# Mutating a minibinder against DNA-deoxyinosine glycosylase

The target is DNA-deoxyinosine glycosylase from Gammaproteobacteria.

Target sequence: MLLTGLAPIAGQGARILILGSMPGAASLAQQSYYAHPANAFWSLLGEVLDCEFPSGMPARARLLIRRRIALWDVVHRCRRSGSLDSAIERASVEPNDLPRLLQQYPSIGQVFFNGAAAEALYRRIPRVHVDAARPGLCYQRLPSSSPANASWTRARKLAAWRAIGIALDSA

Starting binder: DEEEEEEEKLSEELEEILEDYKEFFREVMKELEEDQKEELKKRPPGPPGDDDEDFREMIRELRDDFKADFEYVQELFRKNREELQ

Structure prediction before any mutation:
């Protein structure tokens, strides 16, 4: 099985983009966003949208697109195929082509960072700063959905994540 | 036996994924630390500020996420081997 960075999820009319920092091991192994069972991403987003996300990634992607939500990570990951490959090391920190994504989906008006690392990586990688291409974007950091985020209760995370619903309603 | 061979191939693929992910994570962290050193050289000498705290928060968050993901995949692999026995 080839392990590659996850493709973006986006459809015409997307209103928001949710960005993670980089794909996790469970997500890469299963080729599914936020695959760790203790990650709150799908349950928080489902509660915000008043819907229940299905367990399969293709059905999840269709629902995201129907709800006008795009999803990606700041940094991509390239697979090393069973042998040493120095090319993987060179690609390991390259950002995803976020300027191209945002040009392809000009209806996206707001970017949400899932955690502090996503926001910090976005600011540190000059090519992902898209001011020339999209000067009117709004940005907001959300508390990370990661199971490692023990400092936020689920109630606090949910309250912050409702900003997604507000952004979607502000059409 | 076909089922056992498929499960063994999947287990080997998961081990490769973990090895590749560990190496990937090491290189990302190394590059981020090197980038921070270069940024610090550009500013006047002085005590650490909010930018240093933001960098440390980013690094901590990445490390915590890596540990949680890596441990989960390792445990999933261990459970699958135990169920085959």
């Amino acid at each position: 099985m080839l392990l590659t960075g996850l493709a973006p999820i986006a459809g015409q009319g997307a209103r928001i983009l949710i960005l993670g920092s980089m794909p996790g091991a469970a997500s890469l192994a299963q080729q599914s966003y936020y695959a760790h069972p203790a990650n709150a991403f799908w349950s928080l987003l489902g509660e915000v949208l008043d819907c229940e996300f299905p367990s399969g990634m293709p059905a999840r992607a269709r629902l995201l697109i129907r709800r006008r939500i795009a999803l990606w990570d700041v940094v991509h990951r390239c697979r090393r195929s069973g042998s040493l490959d120095s090319a993987i090391e060179r690609a390991s920190v390259e950002p995803n082509d976020l300027p191209r994504l945002l040009q392809q989906y000009p209806s996206i008006g707001q970017v949400f960072f899932n955690g502090a690392a996503a926001e910090a990586l976005y600011r540190r990688i000059p090519r992902v700063h898209v001011d020339a291409a999209r000067p009117g974007l709004c940005y907001q950091r959300l508390p990370s959905s990661s199971p490692a985020n023990a400092s936020w209760t689920r109630a606090r995370k949910l309250a912050a994540w409702r900003a997604i619903g507000i952004a979607l309603d502000s059409a | 036996d076909e089922e056992e061979e498929e499960e063994e191939k999947l287990s080997e693929e998961l081990e490769e994924i973990l090895e590749d992910y560990k190496e990937f994570f090491r290189e990302v962290m190394k590059e981020l630390e090197e980038d921070q050193k270069e940024e610090l050289k550009k500013r006047p000498p002085g005590p650490p500020g909010d930018d240093d705290e933001d960098f440390r928060e980013m690094i901590r968050e990445l490390r915590d996420d890596f540990k949680a993901d890596f441990e989960y995949v390792q445990e999933l692999f261990r459970k699958n081997r135990e169920e085959l026995q």

All structures here are computer models, and the binding effects are predicted from their interfaces rather than measured.

## Step 1: E16Q/E23Y

When E16Q/E23Y is applied, contact with the target should persist essentially unchanged. Neither position, both on binder helix 1, engages the target steadily at the start. Q16 stays free, while Y23 reaches target C78 and R80. Binder Y21 meanwhile loses target L28, which may offset that gain. The starting design remains the parent.

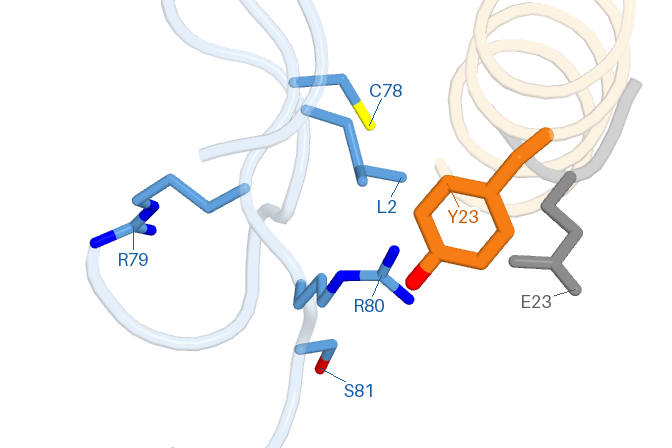
E23Y beside target C78, R79 and R80, with the old side chain gray, the new one orange and target residues blue. These views use one predicted model apiece and draw its polar contacts as dashes; a bond that most other predictions lack is treated as absent in the text.

## Step 2: E13P/I17V/L62I

E13P/I17V/L62I is predicted to be unfavorable for binding and is dropped. On helix 1, I17 rests against target M1 and L3, whereas the shorter valine only grazes L3 and A25. P13 gives up a marginal touch on target M1 and may disturb the helix. On helix 2, I62 keeps leucine's contacts with target M22 and A117, so I suspect the helix 1 changes.

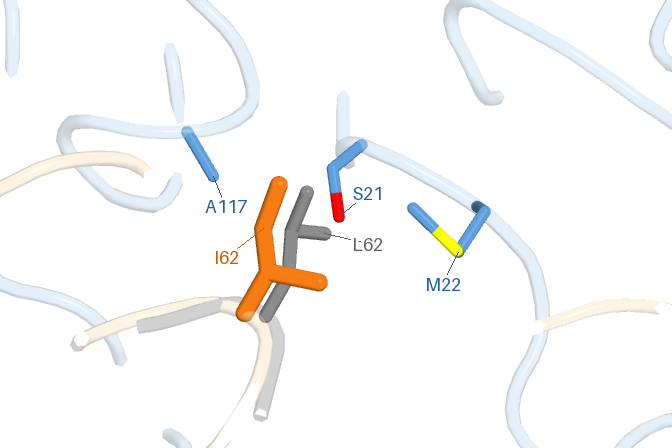
L62I near target S21, M22 and A117.

## Step 3: L14A/I17W/A68I

The L14A/I17W/A68I variant is predicted to bind the target far better and becomes the parent. W17 trades target M1 for a broader patch comprising L3, A25, L28 and A29, nonpolar surface well suited to an indole ring. On helix 2, A68 hardly reaches target H36 and P147, but isoleucine settles against both and adds A148. Position 14 has no steady contact either way. Binder V73 and F77 also pick up target A29. Greater hydrophobic burial is the likely explanation, though the mutations' shares cannot be separated here.

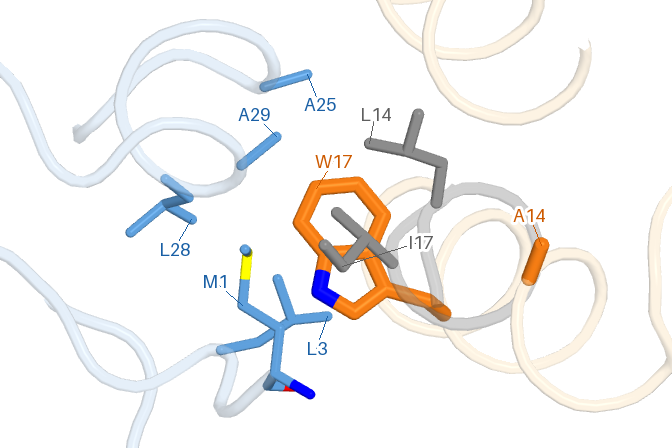
I17W and L14A, with target M1, L3, A25, L28 and A29.

## Step 4: F25N/E61Y

By the model's reckoning, F25N/E61Y is a far weaker binder than the parent, with no reliable placement on the target. In the parent, F25 lies against target M22, and E61 against target N149. Asparagine removes a hydrophobic partner for the methionine, while tyrosine may crowd the loop around N149. The parent stays.

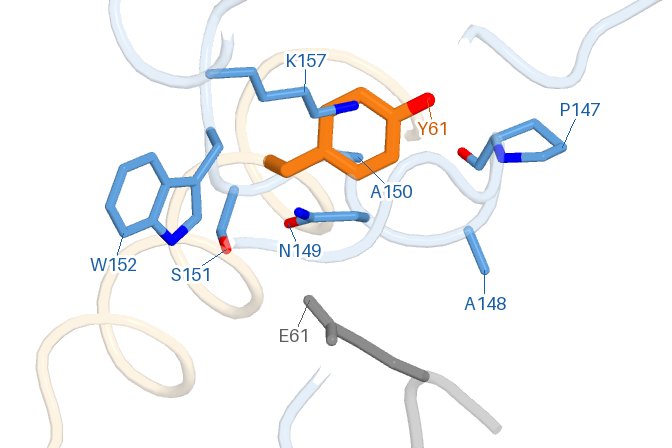
E61Y laid onto the parent's pose, near target A148, N149 and S151.

## Step 5: F24Y/L62E/V73I

As a result of F24Y/L62E/V73I, predicted affinity decreases sharply, and the variant is discarded. No dependable complex emerges, so we must reason from the parent. There, F24 nestles among target M22, P23, V75, H76, R77 and V93, where an added hydroxyl may not fit. L62E puts a charge beside target A117, and V73I adds bulk against target A25, A26 and A29. Any of these could be costly.

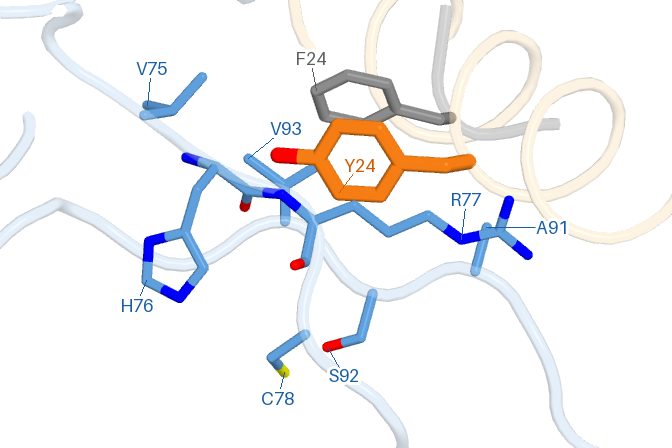
F24Y laid onto the parent's pose, near target V75, H76, R77 and V93.

## Step 6: D65Q/I68N

With D65Q/I68N in place, predicted binding stays level, and the parent is retained. Q65 preserves aspartate's hydrogen bond to target S146, so a charge seems unnecessary there. N68 loses target P147 and A148 and just brushes H36. Elsewhere, binder D20 gains a salt bridge to target R79, and binder E61 a hydrogen bond to target S144. Either these compensate, or I68 contributes less than its contacts suggest.

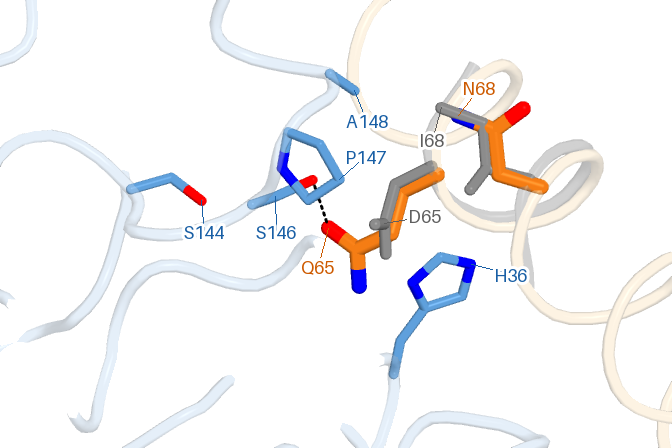
D65Q and I68N, with target H36, S146, P147 and A148.

## Step 7: E27L/Y72S

When E27L/Y72S is applied, contact with the target should weaken greatly, so the parent stands. The model cannot settle on a binding mode. The parent's E27 lies along target A91 and V93, and its Y72 covers target A26, H36 and P37. Serine is too small to replace that ring, although losing the charge at binder position 27 may also matter.

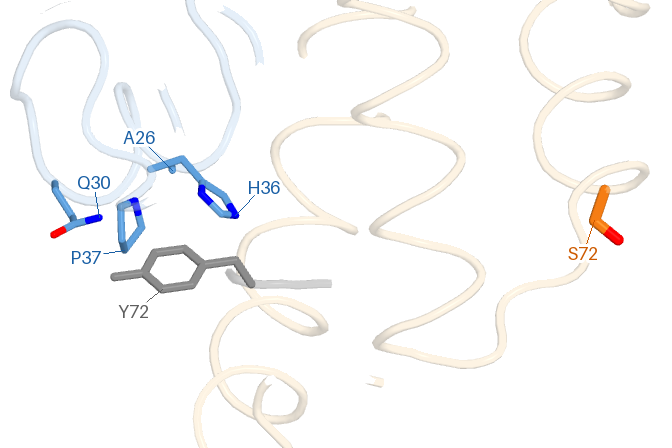
Y72S laid onto the parent's pose, near target A26, H36 and P37.

## Step 8: E23K/Y72E

E23K/Y72E is expected to be unfavorable for binding and is set aside. E72 still reaches target H36 and P37 but loses A26, and K23 mostly withdraws from target A91, which E23 contacts. Both sites thin out, and lysine may be unwelcome near the target's arginine-rich stretch around R77.

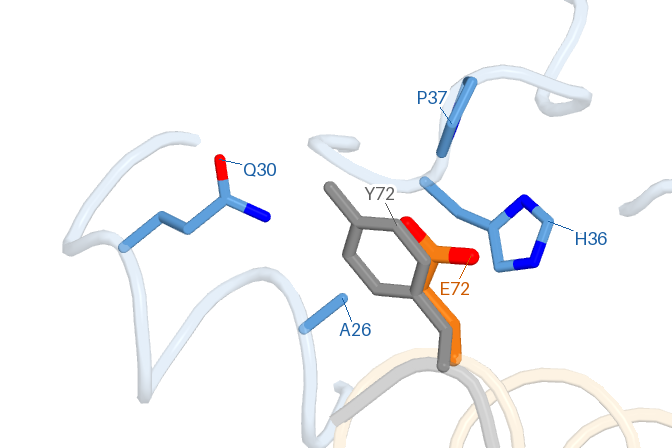
Y72E near target A26, H36 and P37.

## Step 9: E61K/Y72K

The E61K/Y72K variant is predicted to bind far worse, and its position on the target becomes uncertain. E61K reverses the charge beside target N149, while Y72K swaps the flat ring over target A26, H36 and P37 for a flexible cation. Both could hurt, and neither is kept.

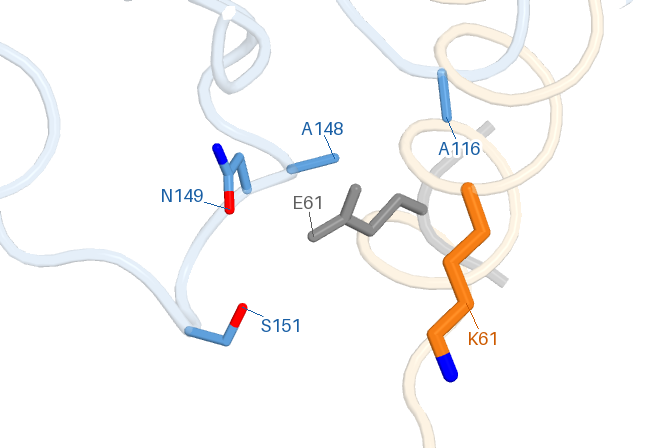
E61K laid onto the parent's pose, near target A148, N149 and S151.

## Step 10: L62G/Y72F

By the model's reckoning, L62G/Y72F is a much weaker binder than the parent, which stays. No convincing complex forms. Glycine removes the side chain that meets target A117 and tends to destabilize helices. Phenylalanine retains the ring that faces target H36 and P37, so L62G is the more natural suspect, but I cannot exclude a role for the hydroxyl.

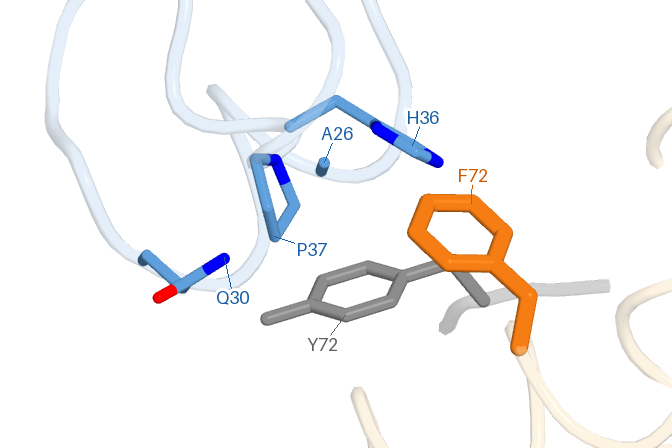
Y72F laid onto the parent's pose, near target A26, H36 and P37.

## Step 11: F25V/L62F/L76M

As a result of F25V/L62F/L76M, computed affinity decreases steeply, and the set is rejected. The parent's F25, L62 and L76 touch target M22, A117 and Q30, respectively. All remain hydrophobic, yet the variant cannot be docked with confidence. Shape presumably matters, whether against the target or between the binder's helices.

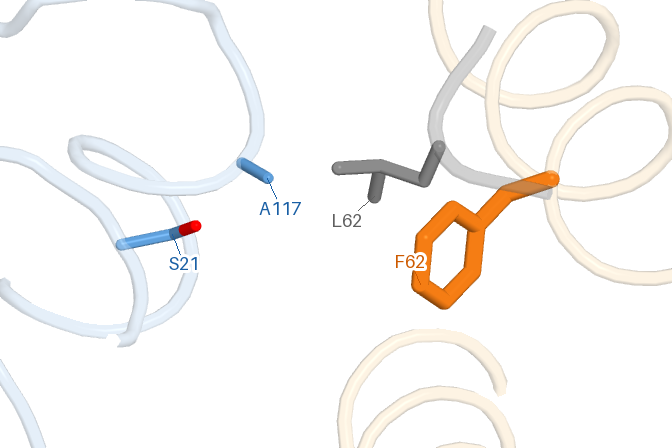
L62F laid onto the parent's pose, near target S21 and A117.

## Step 12: L32V/E34K/L76V

With L32V/E34K/L76V in place, predicted binding stays about level, and the parent is unchanged. L32 contacts target A117, A120 and L121, whereas valine only skims L121. K34 loses glutamate's faint contact with target R124, and V76 lets go of target Q30. Binder V73 and F77 also leave target A29, while binder E61 gains target G115. That so much can be shed suggests these contacts are peripheral.

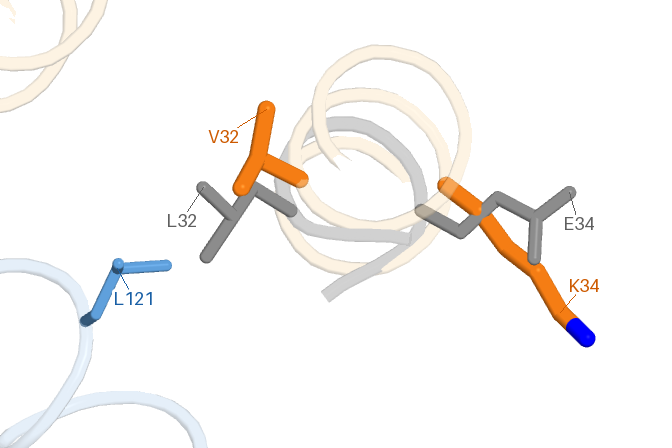
L32V and E34K near target L121, with the parent laid onto the new pose.

## Step 13: E23D/V28I/E31Y

When E23D/V28I/E31Y is applied, contact with the target should weaken drastically, and the mutations are not kept. The docking becomes unreliable. In the parent, V28 fits against target M22 and V93, where isoleucine may be too large. E31Y removes the salt bridge to target R124, and E23D shortens the side chain that reaches target A91.

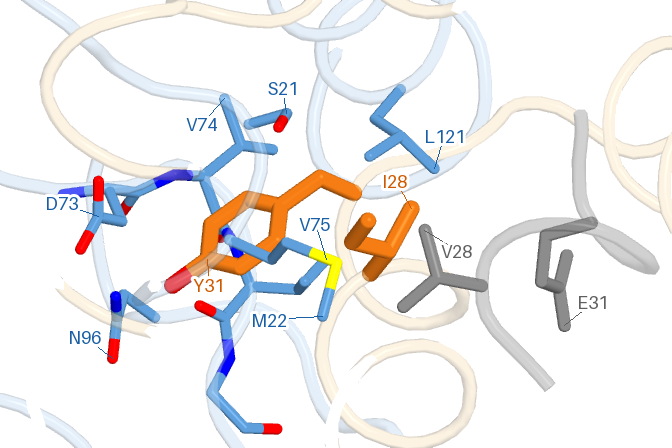
V28I and E31Y laid onto the parent's pose, near target M22, V75 and L121.

## Step 14: D20W/E34L

D20W/E34L is predicted to be highly unfavorable for binding, leaving no trustworthy complex and the same parent. D20 sits close enough to target R77 for a backbone hydrogen bond, so tryptophan could obstruct that approach. E34 only brushes target R124, and step 12 tolerates its replacement, which makes D20W the likelier cause.

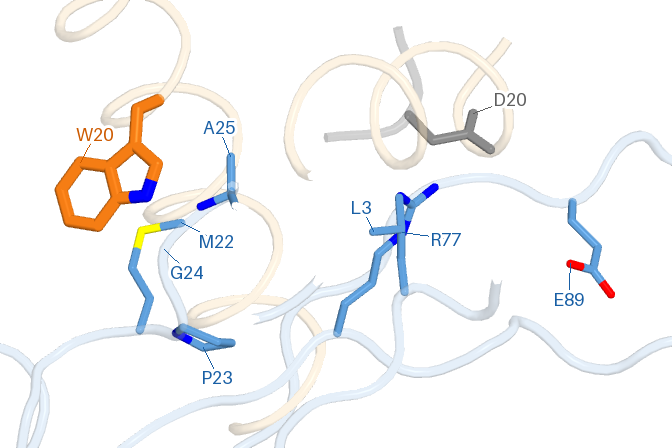
D20W laid onto the parent's pose, near target L3, P23 and R77.

## Step 15: Y21E/E31P/E61A

The Y21E/E31P/E61A variant is expected to bind far worse and is discarded, having no well-defined placement. The parent's Y21 lies across target M22, G24, A25 and L28 and hydrogen-bonds to the backbone of P23 and A25, a combination glutamate is unlikely to reproduce. Proline removes the binder's salt bridge from E31 to target R124 and probably kinks helix 1, while A61 offers little to target N149.

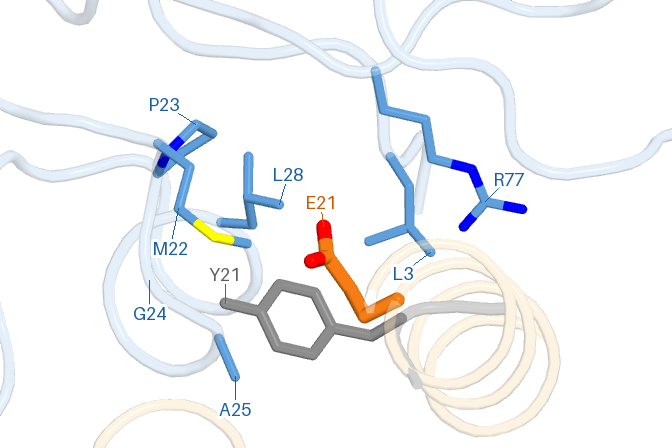
Y21E laid onto the parent's pose, near target M22, P23, G24, A25 and L28.

## Step 16: E31Y/Y72H

By the model's reckoning, E31Y/Y72H is a far weaker binder than the parent, which is retained. The bound arrangement is unresolved. Tyrosine again forfeits the salt bridge to target R124, and histidine offers a smaller, more polar ring to target A26, H36 and P37. Both positions recur in losing variants, but never alone.

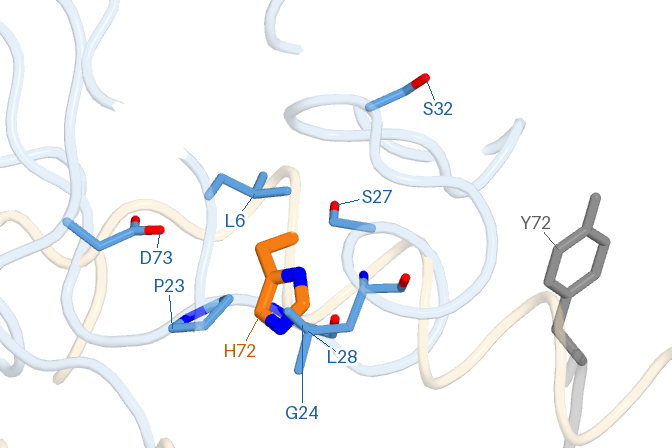
Y72H laid onto the parent's pose, with target P23, G24, S27 and L28.

## Step 17: F25L/L62Q

As a result of F25L/L62Q, predicted affinity decreases markedly, and the parent stays. The model finds no credible docking. Leucine supplies less surface than phenylalanine to target M22, and glutamine brings a polar amide to target A117. The parent's modest contacts here hardly explain such a loss, so these residues may also brace the binder's fold.

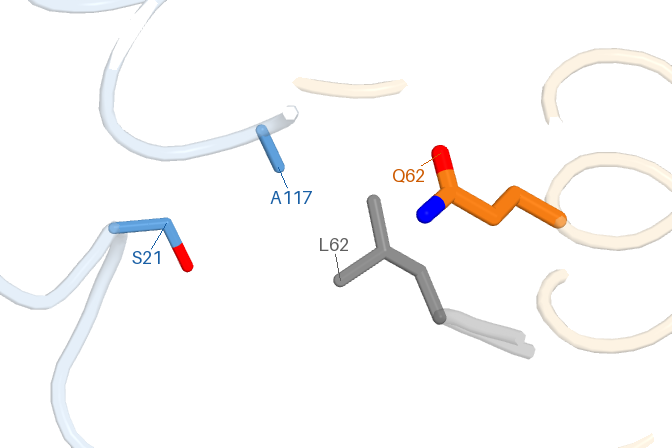
L62Q laid onto the parent's pose, near target S21 and A117.

## Step 18: E39R/D69E

With E39R/D69E in place, predicted binding rises, and this variant becomes the parent. On helix 2, D69 contacts target G24, A25 and A26 and hydrogen-bonds to the A25 backbone. The longer glutamate bonds to the backbones of both A25 and A26 and reaches target H36. A carboxylate suits this spot, where a target helix begins and backbone NH groups are typically exposed. Binder E61 also gains a hydrogen bond to target S144. R39, replacing a glutamate with no steady contact, approaches target R123, a like charge. D69E therefore seems the likelier source of the gain, though it is not tested alone.

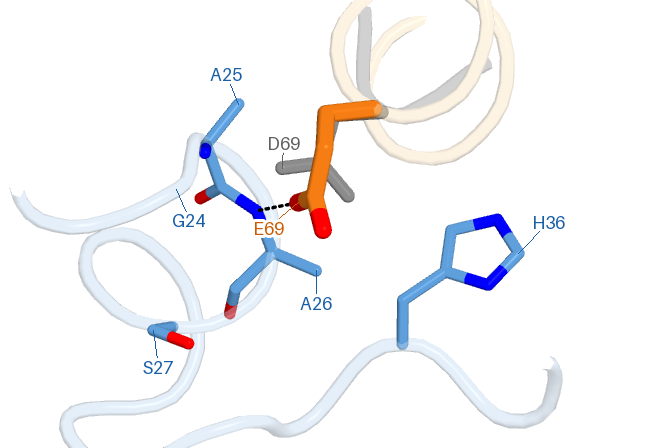
D69E beside target G24, A25, A26 and H36.

## The final design

The best design carries L14A/I17W/E39R/A68I/D69E, from steps 3 and 18. It is predicted to bind far better than the starting design, with a confidently modelled interface.

Final binder: DEEEEEEEKLSEEAEEWLEDYKEFFREVMKELEEDQKERLKKRPPGPPGDDDEDFREMIRELRDDFKIEFEYVQELFRKNREELQ

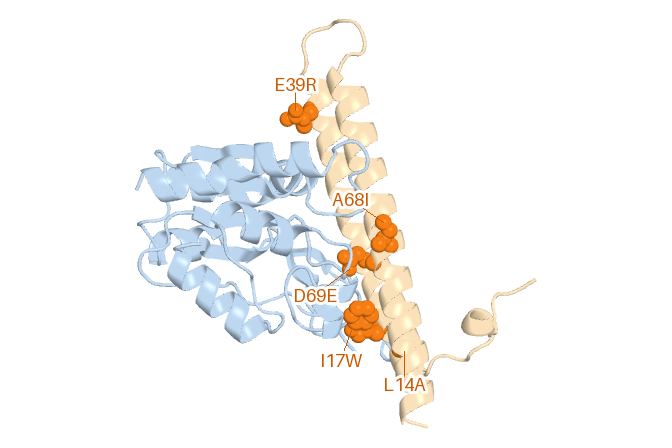
The final complex, with the target pale blue, the binder pale orange and side chains that differ from the start as orange spheres.

## What this target wants

The predictions favor a closely fitted nonpolar surface around target M22 to A29. On binder helix 1, that means a large aromatic at 17, tyrosine at 21 for packing and backbone hydrogen bonds, phenylalanines at 24 and 25, and a compact valine at 28. On helix 2, they favor leucine at 62 against target A117 and tyrosine at 72 over target A26, H36 and P37.

The preferred polar partners are binder E69 at the target's A25 and A26 backbone, E61 near target S144 and N149, and a hydrogen-bonding residue at 65 for target S146. Binder D20 and E31 supply acids for target R77 and R124. Binder positions 16, 32, 34, 68 and 76 appear more forgiving.

The models argue against trimming the binder's interface aromatics, adding bulk at 20 or 28, replacing L62 or the acids at 31 and 61, and putting proline or glycine within the helices. Because every step combines mutations, each single-position preference remains an inference.